Target: the competence/damage-inducible protein CinA C-terminal domain protein from Spirochaetales.

Target sequence: MAKAEILVERLKAAGKFLAAAESCTAGMAADMIARVPGASAVFWGSFVTYTLDAKMKMLGVSRECLQKHGAVSRETACAMAQGALEKSGADFAFSVTGLAGPDGDGSPNPVGLVWIGLARQGIEARAACFHFTGDRNEVRQRAAETAIEELLKYIESTLEKTQQ

Starting minibinder: RAYRVAEDFDEEELDEEERKVYEKYAKSNSQIVQVLMLALQMLKDPEVTDKELENARDWADKVAPDDEEFMKLFNEKMEKLKAMVEEKKRQQ

In silico complex, binder last:
Amino acid sequence: MAKAEILVERLKAAGKFLAAAESCTAGMAADMIARVPGASAVFWGSFVTYTLDAKMKMLGVSRECLQKHGAVSRETACAMAQGALEKSGADFAFSVTGLAGPDGDGSPNPVGLVWIGLARQGIEARAACFHFTGDRNEVRQRAAETAIEELLKYIESTLEKTQQ
Amino acid sequence: RAYRVAEDFDEEELDEEERKVYEKYAKSNSQIVQVLMLALQMLKDPEVTDKELENARDWADKVAPDDEEFMKLFNEKMEKLKAMVEEKKRQQ
Repeated sequence: MAKAEILVERLKAAGKFLAAAESCTAGMAADMIARVPGASAVFWGSFVTYTLDAKMKMLGVSRECLQKHGAVSRETACAMAQGALEKSGADFAFSVTGLAGPDGDGSPNPVGLVWIGLARQGIEARAACFHFTGDRNEVRQRAAETAIEELLKYIESTLEKTQQ
Repeated sequence: RAYRVAEDFDEEELDEEERKVYEKYAKSNSQIVQVLMLALQMLKDPEVTDKELENARDWADKVAPDDEEFMKLFNEKMEKLKAMVEEKKRQQ
């Protein structure tokens, strides 16, 4: 994908690594990155934390966070991205957690709602929220693409300031 | 389609009524703000559909069923959206 190619190019030129934390996308974002020739120079890997237990065990997302905010929340997306960053030692991380459908999770969150977390060393993680239209796999596809786009924007602003 | 419903939006793009809702709920019930943001993004999208309007209404009803102030503003946005969808049907 064109955005993934640019992402790999920018990180390679800067000598930086990224890590991912995926829930509903279940490795789809990692696959988009991995398809780019040269990705191994910049892509540490992805944590596919499909269950609550996986989020806790793999990324250190607290039980309290999941109980208070749920798996699909700003707080959990931030914790997932921060966990991926810390566990990998990468320079940047993103996370994707959301409701691809067709069923909701019993909360007020609608099907199609996805939080994307962004993290880098030394900075408090942040997250953006999107609502995607479409069926289960269209939501998963757009969420993975959007996570790559959001990470690229985040990296470009960060790298340009640092290199100046 | 993708509608950004949270993080870093320009508060200056809100009219006074929208800003009042935002300021009232930004810290206390962020989902009301997300639903408002969805409606505002949909108003900019000429391809919005009846299904998407139904989904937005369902979300609003779950988040703030008894909030008269929010629902008044939200329903005004929904009426504008319904008119947009009906106008598009007439052009077909």

All structures and outcomes below are computed predictions that have not been verified by experiment.

## Step 1: Trp59→Ile

Trp59, in binder helix 3, rested against target Pro110 and Leu113. With Trp59→Ile installed, the binder was predicted to be far inferior to the starting design, which remained the reference. The variant could not be placed reliably on the target. Isoleucine probably lacked the reach to cover both residues as the broad indole ring had.

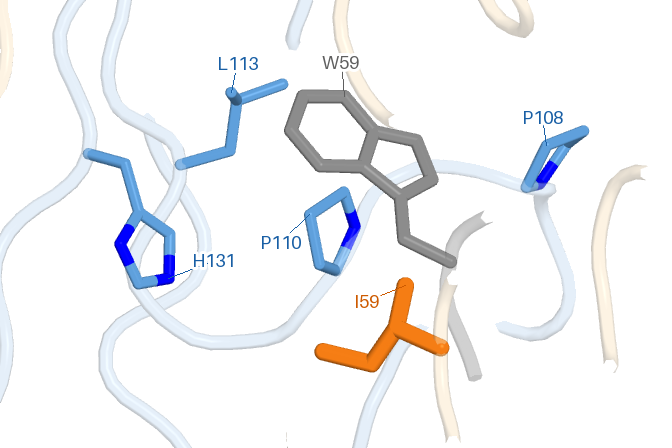
Trp59→Ile near target Pro108, Pro110, Leu113 and His131, with the old side chain gray, the new one orange and target residues blue. Here and below, any dashes link polar atoms that lie close in one sampled model; only those that persist from model to model count as bonds in the text.

## Step 2: Val5→Pro

Val5, in binder strand 1, hydrogen-bonded backbone to backbone with target Cys129 and packed against Cys129 and Phe130. Against the reference, the Val5→Pro variant was computed to bind far more weakly and was dropped. No dependable binding mode emerged. Proline lacks an amide hydrogen and restricts the backbone, so it likely disrupted the strand pairing.

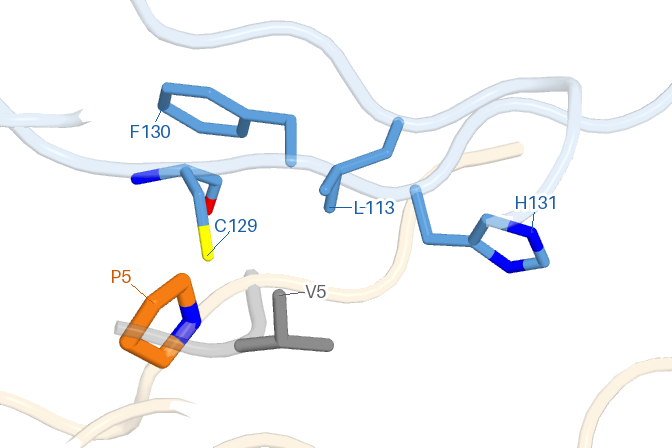
Val5→Pro beside target Leu113, Cys129, Phe130 and His131.

## Step 3: Val5→Tyr

Val5→Tyr put an aromatic ring where valine met target Cys129 and Phe130. The prediction flagged a large affinity loss, so valine stayed. Again there was no trustworthy pose. Since tyrosine can still pair as a strand, its bulk was the likelier problem.

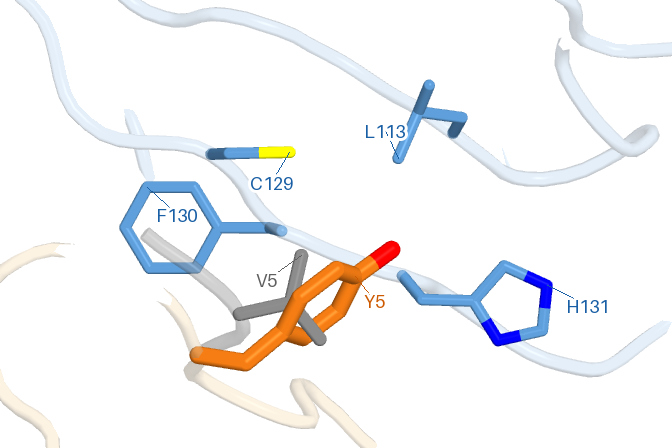
Val5→Tyr beside target Leu113, Cys129, Phe130 and His131.

## Step 4: Asn55→Val

Asn55, in binder helix 3, had no lasting contact with the target. For Asn55→Val, predicted binding was much higher, and the variant became the reference. Val55 settled against target Pro110 and His131, while binder Arg1 gained packing with target Thr133 and binder Val63 with target Pro108. A compact nonpolar side chain probably suited the proline and histidine rings better than an amide, which is costly to remove from water.

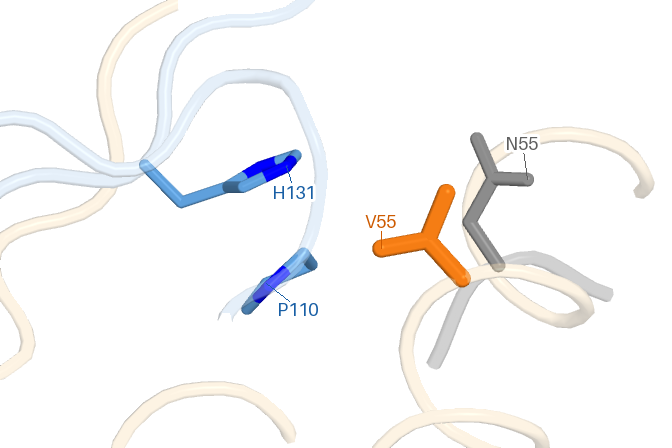
Asn55→Val with target Pro110 and His131.

## Step 5: Leu38→Ala

Leu38, in binder helix 2, only grazed target His131. With Leu38→Ala, the modelled complex seemed far more loosely bound, and the mutation was set aside. The binder's placement became uncertain. So light a contact hardly explained the loss; leucine may also have supported the binder's own fold.

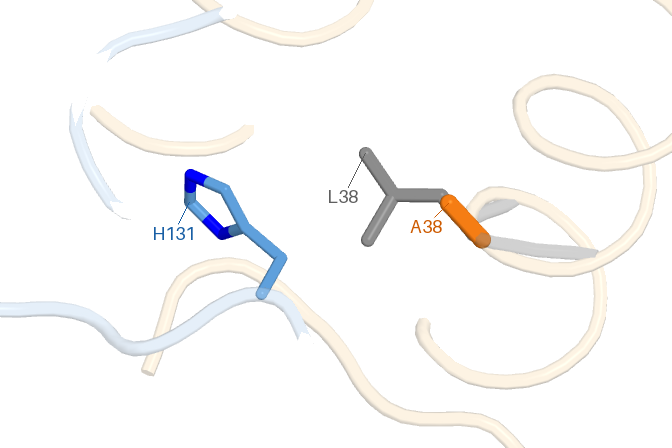
Leu38→Ala near target His131, with the variant laid onto the earlier design's pose.

## Step 6: Tyr3→His

Tyr3, in binder strand 1, paired its backbone with that of target His131. With Tyr3→His installed, the binder was predicted to be inferior, and tyrosine was kept. The pairing survived, but binder Arg1 stopped packing against target Thr133. Tyrosine, which favors strand geometry, may have held this end of the binder steadier.

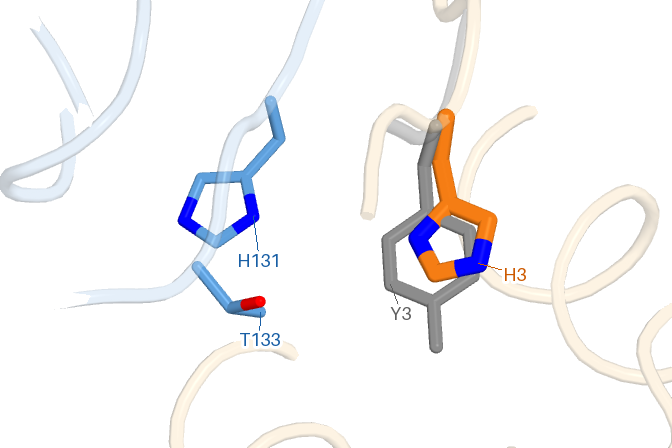
Tyr3→His with target His131 and Thr133.

## Step 7: Glu7→Ser

Glu7, in binder strand 1, formed a salt bridge with target Arg74 and lay against Ala127 and Ala128. Compared with the reference, the Glu7→Ser variant was expected to bind more tightly, and it was carried forward.

Serine merely brushed those alanines, and binder Ala6 lost its packing with target Cys129. However, binder Asp8 gained backbone pairing with target Ala127 and packed against Arg74 and Arg126. The smaller side chain plausibly let the strand pairing extend, outweighing the lost salt bridge.

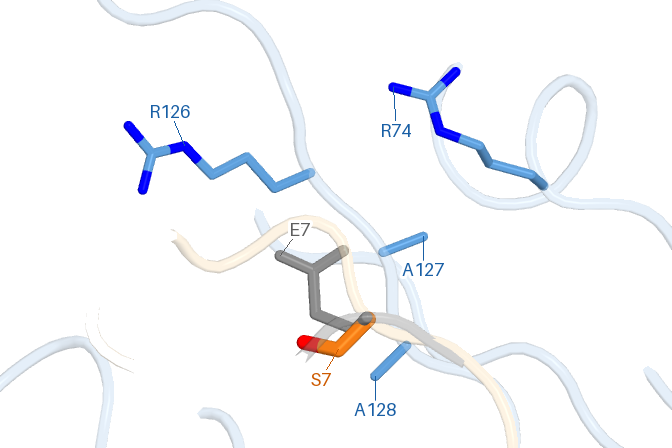
Glu7→Ser among target Arg74, Arg126, Ala127 and Ala128.

## Step 8: Ser30→Pro

Ser30, in binder helix 2, made no consistent target contact. Ser30→Pro was flagged as a predicted affinity gain and joined the reference. Proline did not engage the target either, and binder Asp8 lost its packing with target Arg74, so the contacts did not explain the gain. Proline may have stiffened the local backbone in a useful shape.

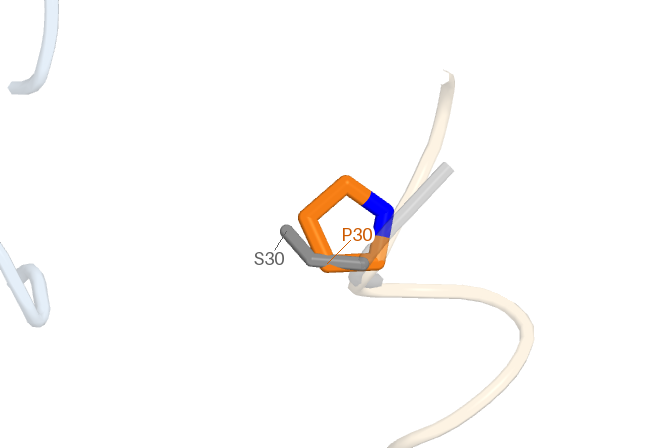
Ser30→Pro, with no target residue close enough to draw.

## Step 9: Gln31→Met

Gln31, in binder helix 2, hydrogen-bonded to target Asn109. For Gln31→Met, computed binding was roughly steady, and glutamine stayed. Met31 leaned on target Pro108, whose backbone gained a hydrogen bond from binder Trp59. Meanwhile, binder Val55 and Val63 lost their packing with target Pro110 and Pro108, respectively. The gains and losses apparently cancelled.

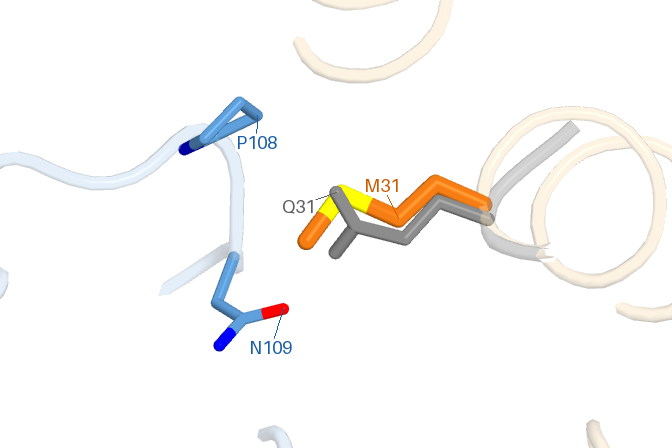
Gln31→Met with target Pro108 and Asn109.

## Step 10: Met84→Lys

Met84, in binder helix 4, had no stable partner on the target. With Met84→Lys, the modelled complex seemed about as tightly bound, leaving the reference unchanged. Lysine also stayed off the interface, which probably explained the tolerance. Elsewhere, binder Asp8 regained packing with target Arg74, while binder Gln31 and Val63 lost their respective contacts with target Asn109 and Pro108.

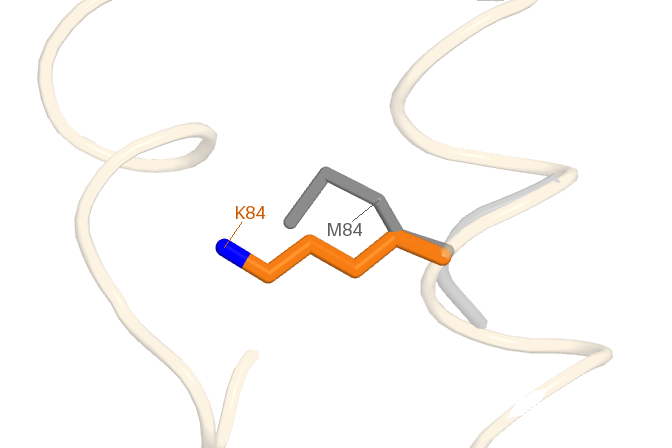
Met84→Lys, with no target residue near enough to show.

## Step 11: Ala2→Val

Ala2, in binder strand 1, sat against target Phe132. With Ala2→Val installed, the binder was predicted to be about equivalent, so alanine was retained. Valine reached target Phe130 as well as Phe132, suggesting spare room but little reward for filling it.

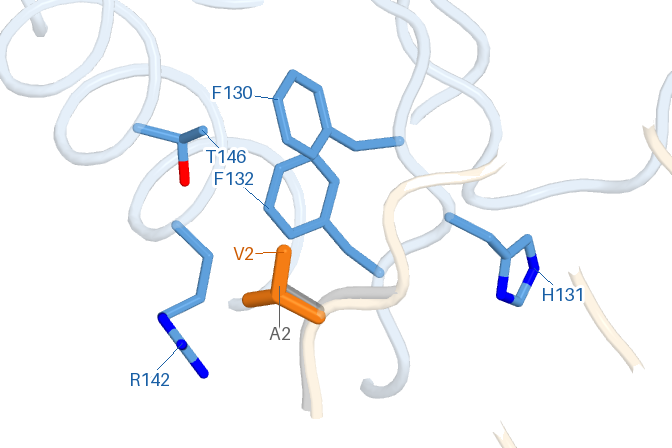
Ala2→Val near target Phe130, His131, Phe132, Arg142 and Thr146.

## Step 12: Tyr3→Glu

Tyr3→Glu placed a negative charge on the binder residue paired with target His131. Relative to the reference, the variant was computed to bind far more weakly and was discarded. It had no convincing pose. Together with the histidine result, this suggested that tyrosine's side chain mattered despite its backbone-only target contact, perhaps by stabilizing the strand.

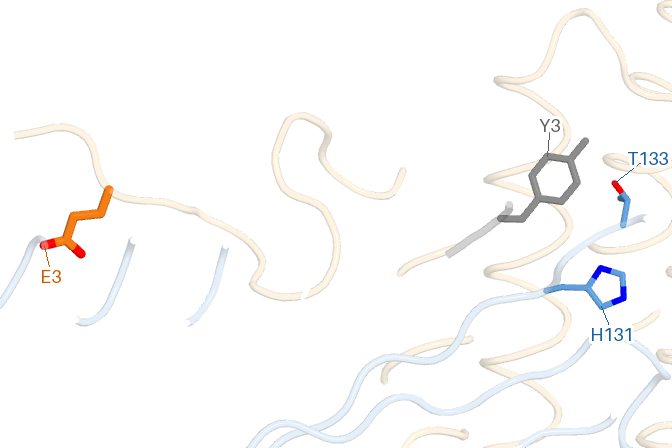
Tyr3→Glu near target His131 and Thr133, with the variant laid onto the earlier design's pose.

## Step 13: Ala2→Ile

Ala2→Ile enlarged the binder side chain touching target Phe132. The prediction flagged essentially no change in affinity, and the mutation was not kept. Like valine, isoleucine touched both target Phe130 and Phe132, again implying that extra nonpolar bulk added little here.

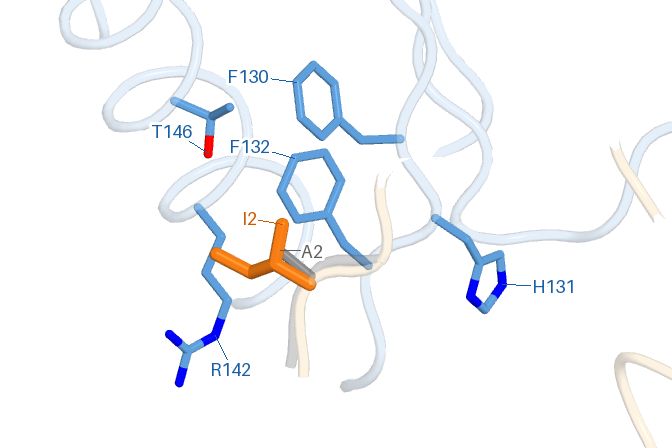
Ala2→Ile near target Phe130, His131, Phe132, Arg142 and Thr146.

## Step 14: Ser7→Arg

Binder Ser7 lightly touched target Ala127 and Ala128. For Ser7→Arg, predicted binding was lower, and serine stayed. Arg7 packed against target Ala128 and formed a salt bridge with Glu150, but binder Arg4 lost its own bridge to that glutamate. Arg7 also lay near target Lys153, so it likely traded one bridge for another while adding repulsion.

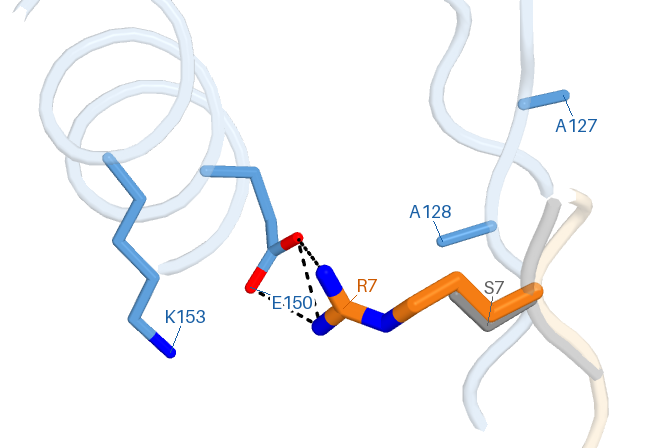
Ser7→Arg among target Ala127, Ala128, Glu150 and Lys153.

## Step 15: Ser7→Glu

Ser7→Glu restored the starting residue where serine skimmed target Ala127 and Ala128. With this mutation, the modelled complex seemed more loosely bound, and the reference stood. The salt bridge from Glu7 to target Arg74 returned, but binder Asp8 lost its hydrogen bonding to the backbone of target Ala127 and its packing with Arg126. This supported the inference that the extended pairing was worth more than that bridge.

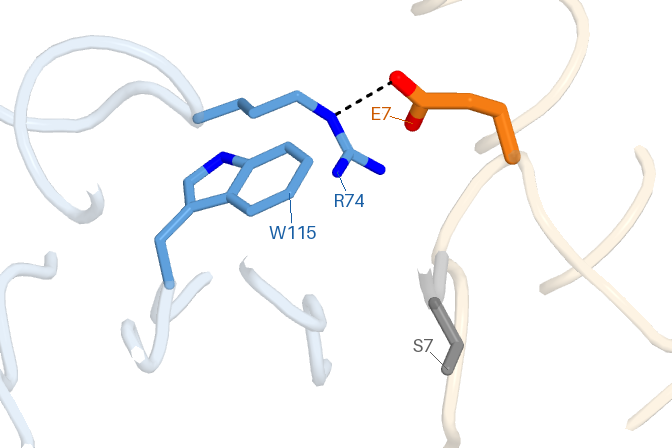
Ser7→Glu near target Arg74 and Trp115, with the old binder laid onto the new pose.

## The final design

The best-ranked design carried Glu7→Ser + Ser30→Pro + Asn55→Val. It was predicted to bind far better than the start, with a confidently modelled interface.

Final sequence: RAYRVASDFDEEELDEEERKVYEKYAKSNPQIVQVLMLALQMLKDPEVTDKELEVARDWADKVAPDDEEFMKLFNEKMEKLKAMVEEKKRQQ

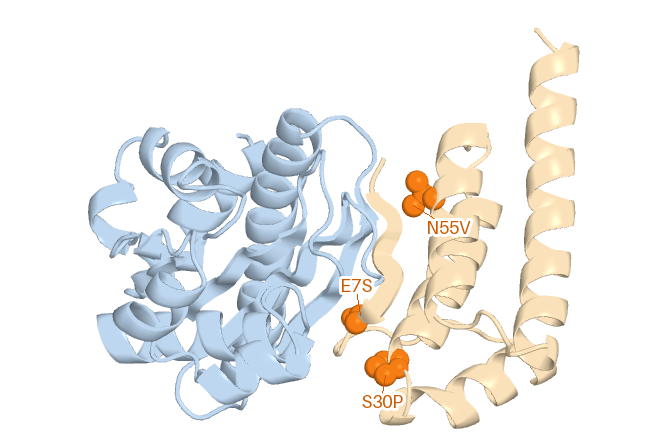
The whole final complex, with the target pale blue, the binder pale orange and side chains that differ from the start as orange spheres.

## What this target wants

The predictions favored a binder strand paired along the target's Ala127–Thr133 stretch through the backbones of binder Arg1, Tyr3, Val5, Ala6 and Asp8. Among the residues tried, they preferred tyrosine at position 3, compact valine at 5 and small serine at 7, while alanine sufficed at 2. In the final model, binder Arg4 and Asp8 formed salt bridges with target Glu150 and Arg74, respectively, and binder Phe9 packed against target Leu118, Arg126 and Tyr154, although these positions were never varied.

The predictions also favored nonpolar cover around target Pro110, with binder Val55 extending to target His131 and the broad ring of binder Trp59 to target Leu113. Binder Leu38 and Pro30 were preferred despite little or no direct contact, possibly for structural reasons.

They argued against shrinking binder Trp59 or Leu38, placing proline or a bulky ring at 5, replacing Tyr3 with histidine or especially glutamate, and using a long charged side chain at 7, even one that formed a salt bridge.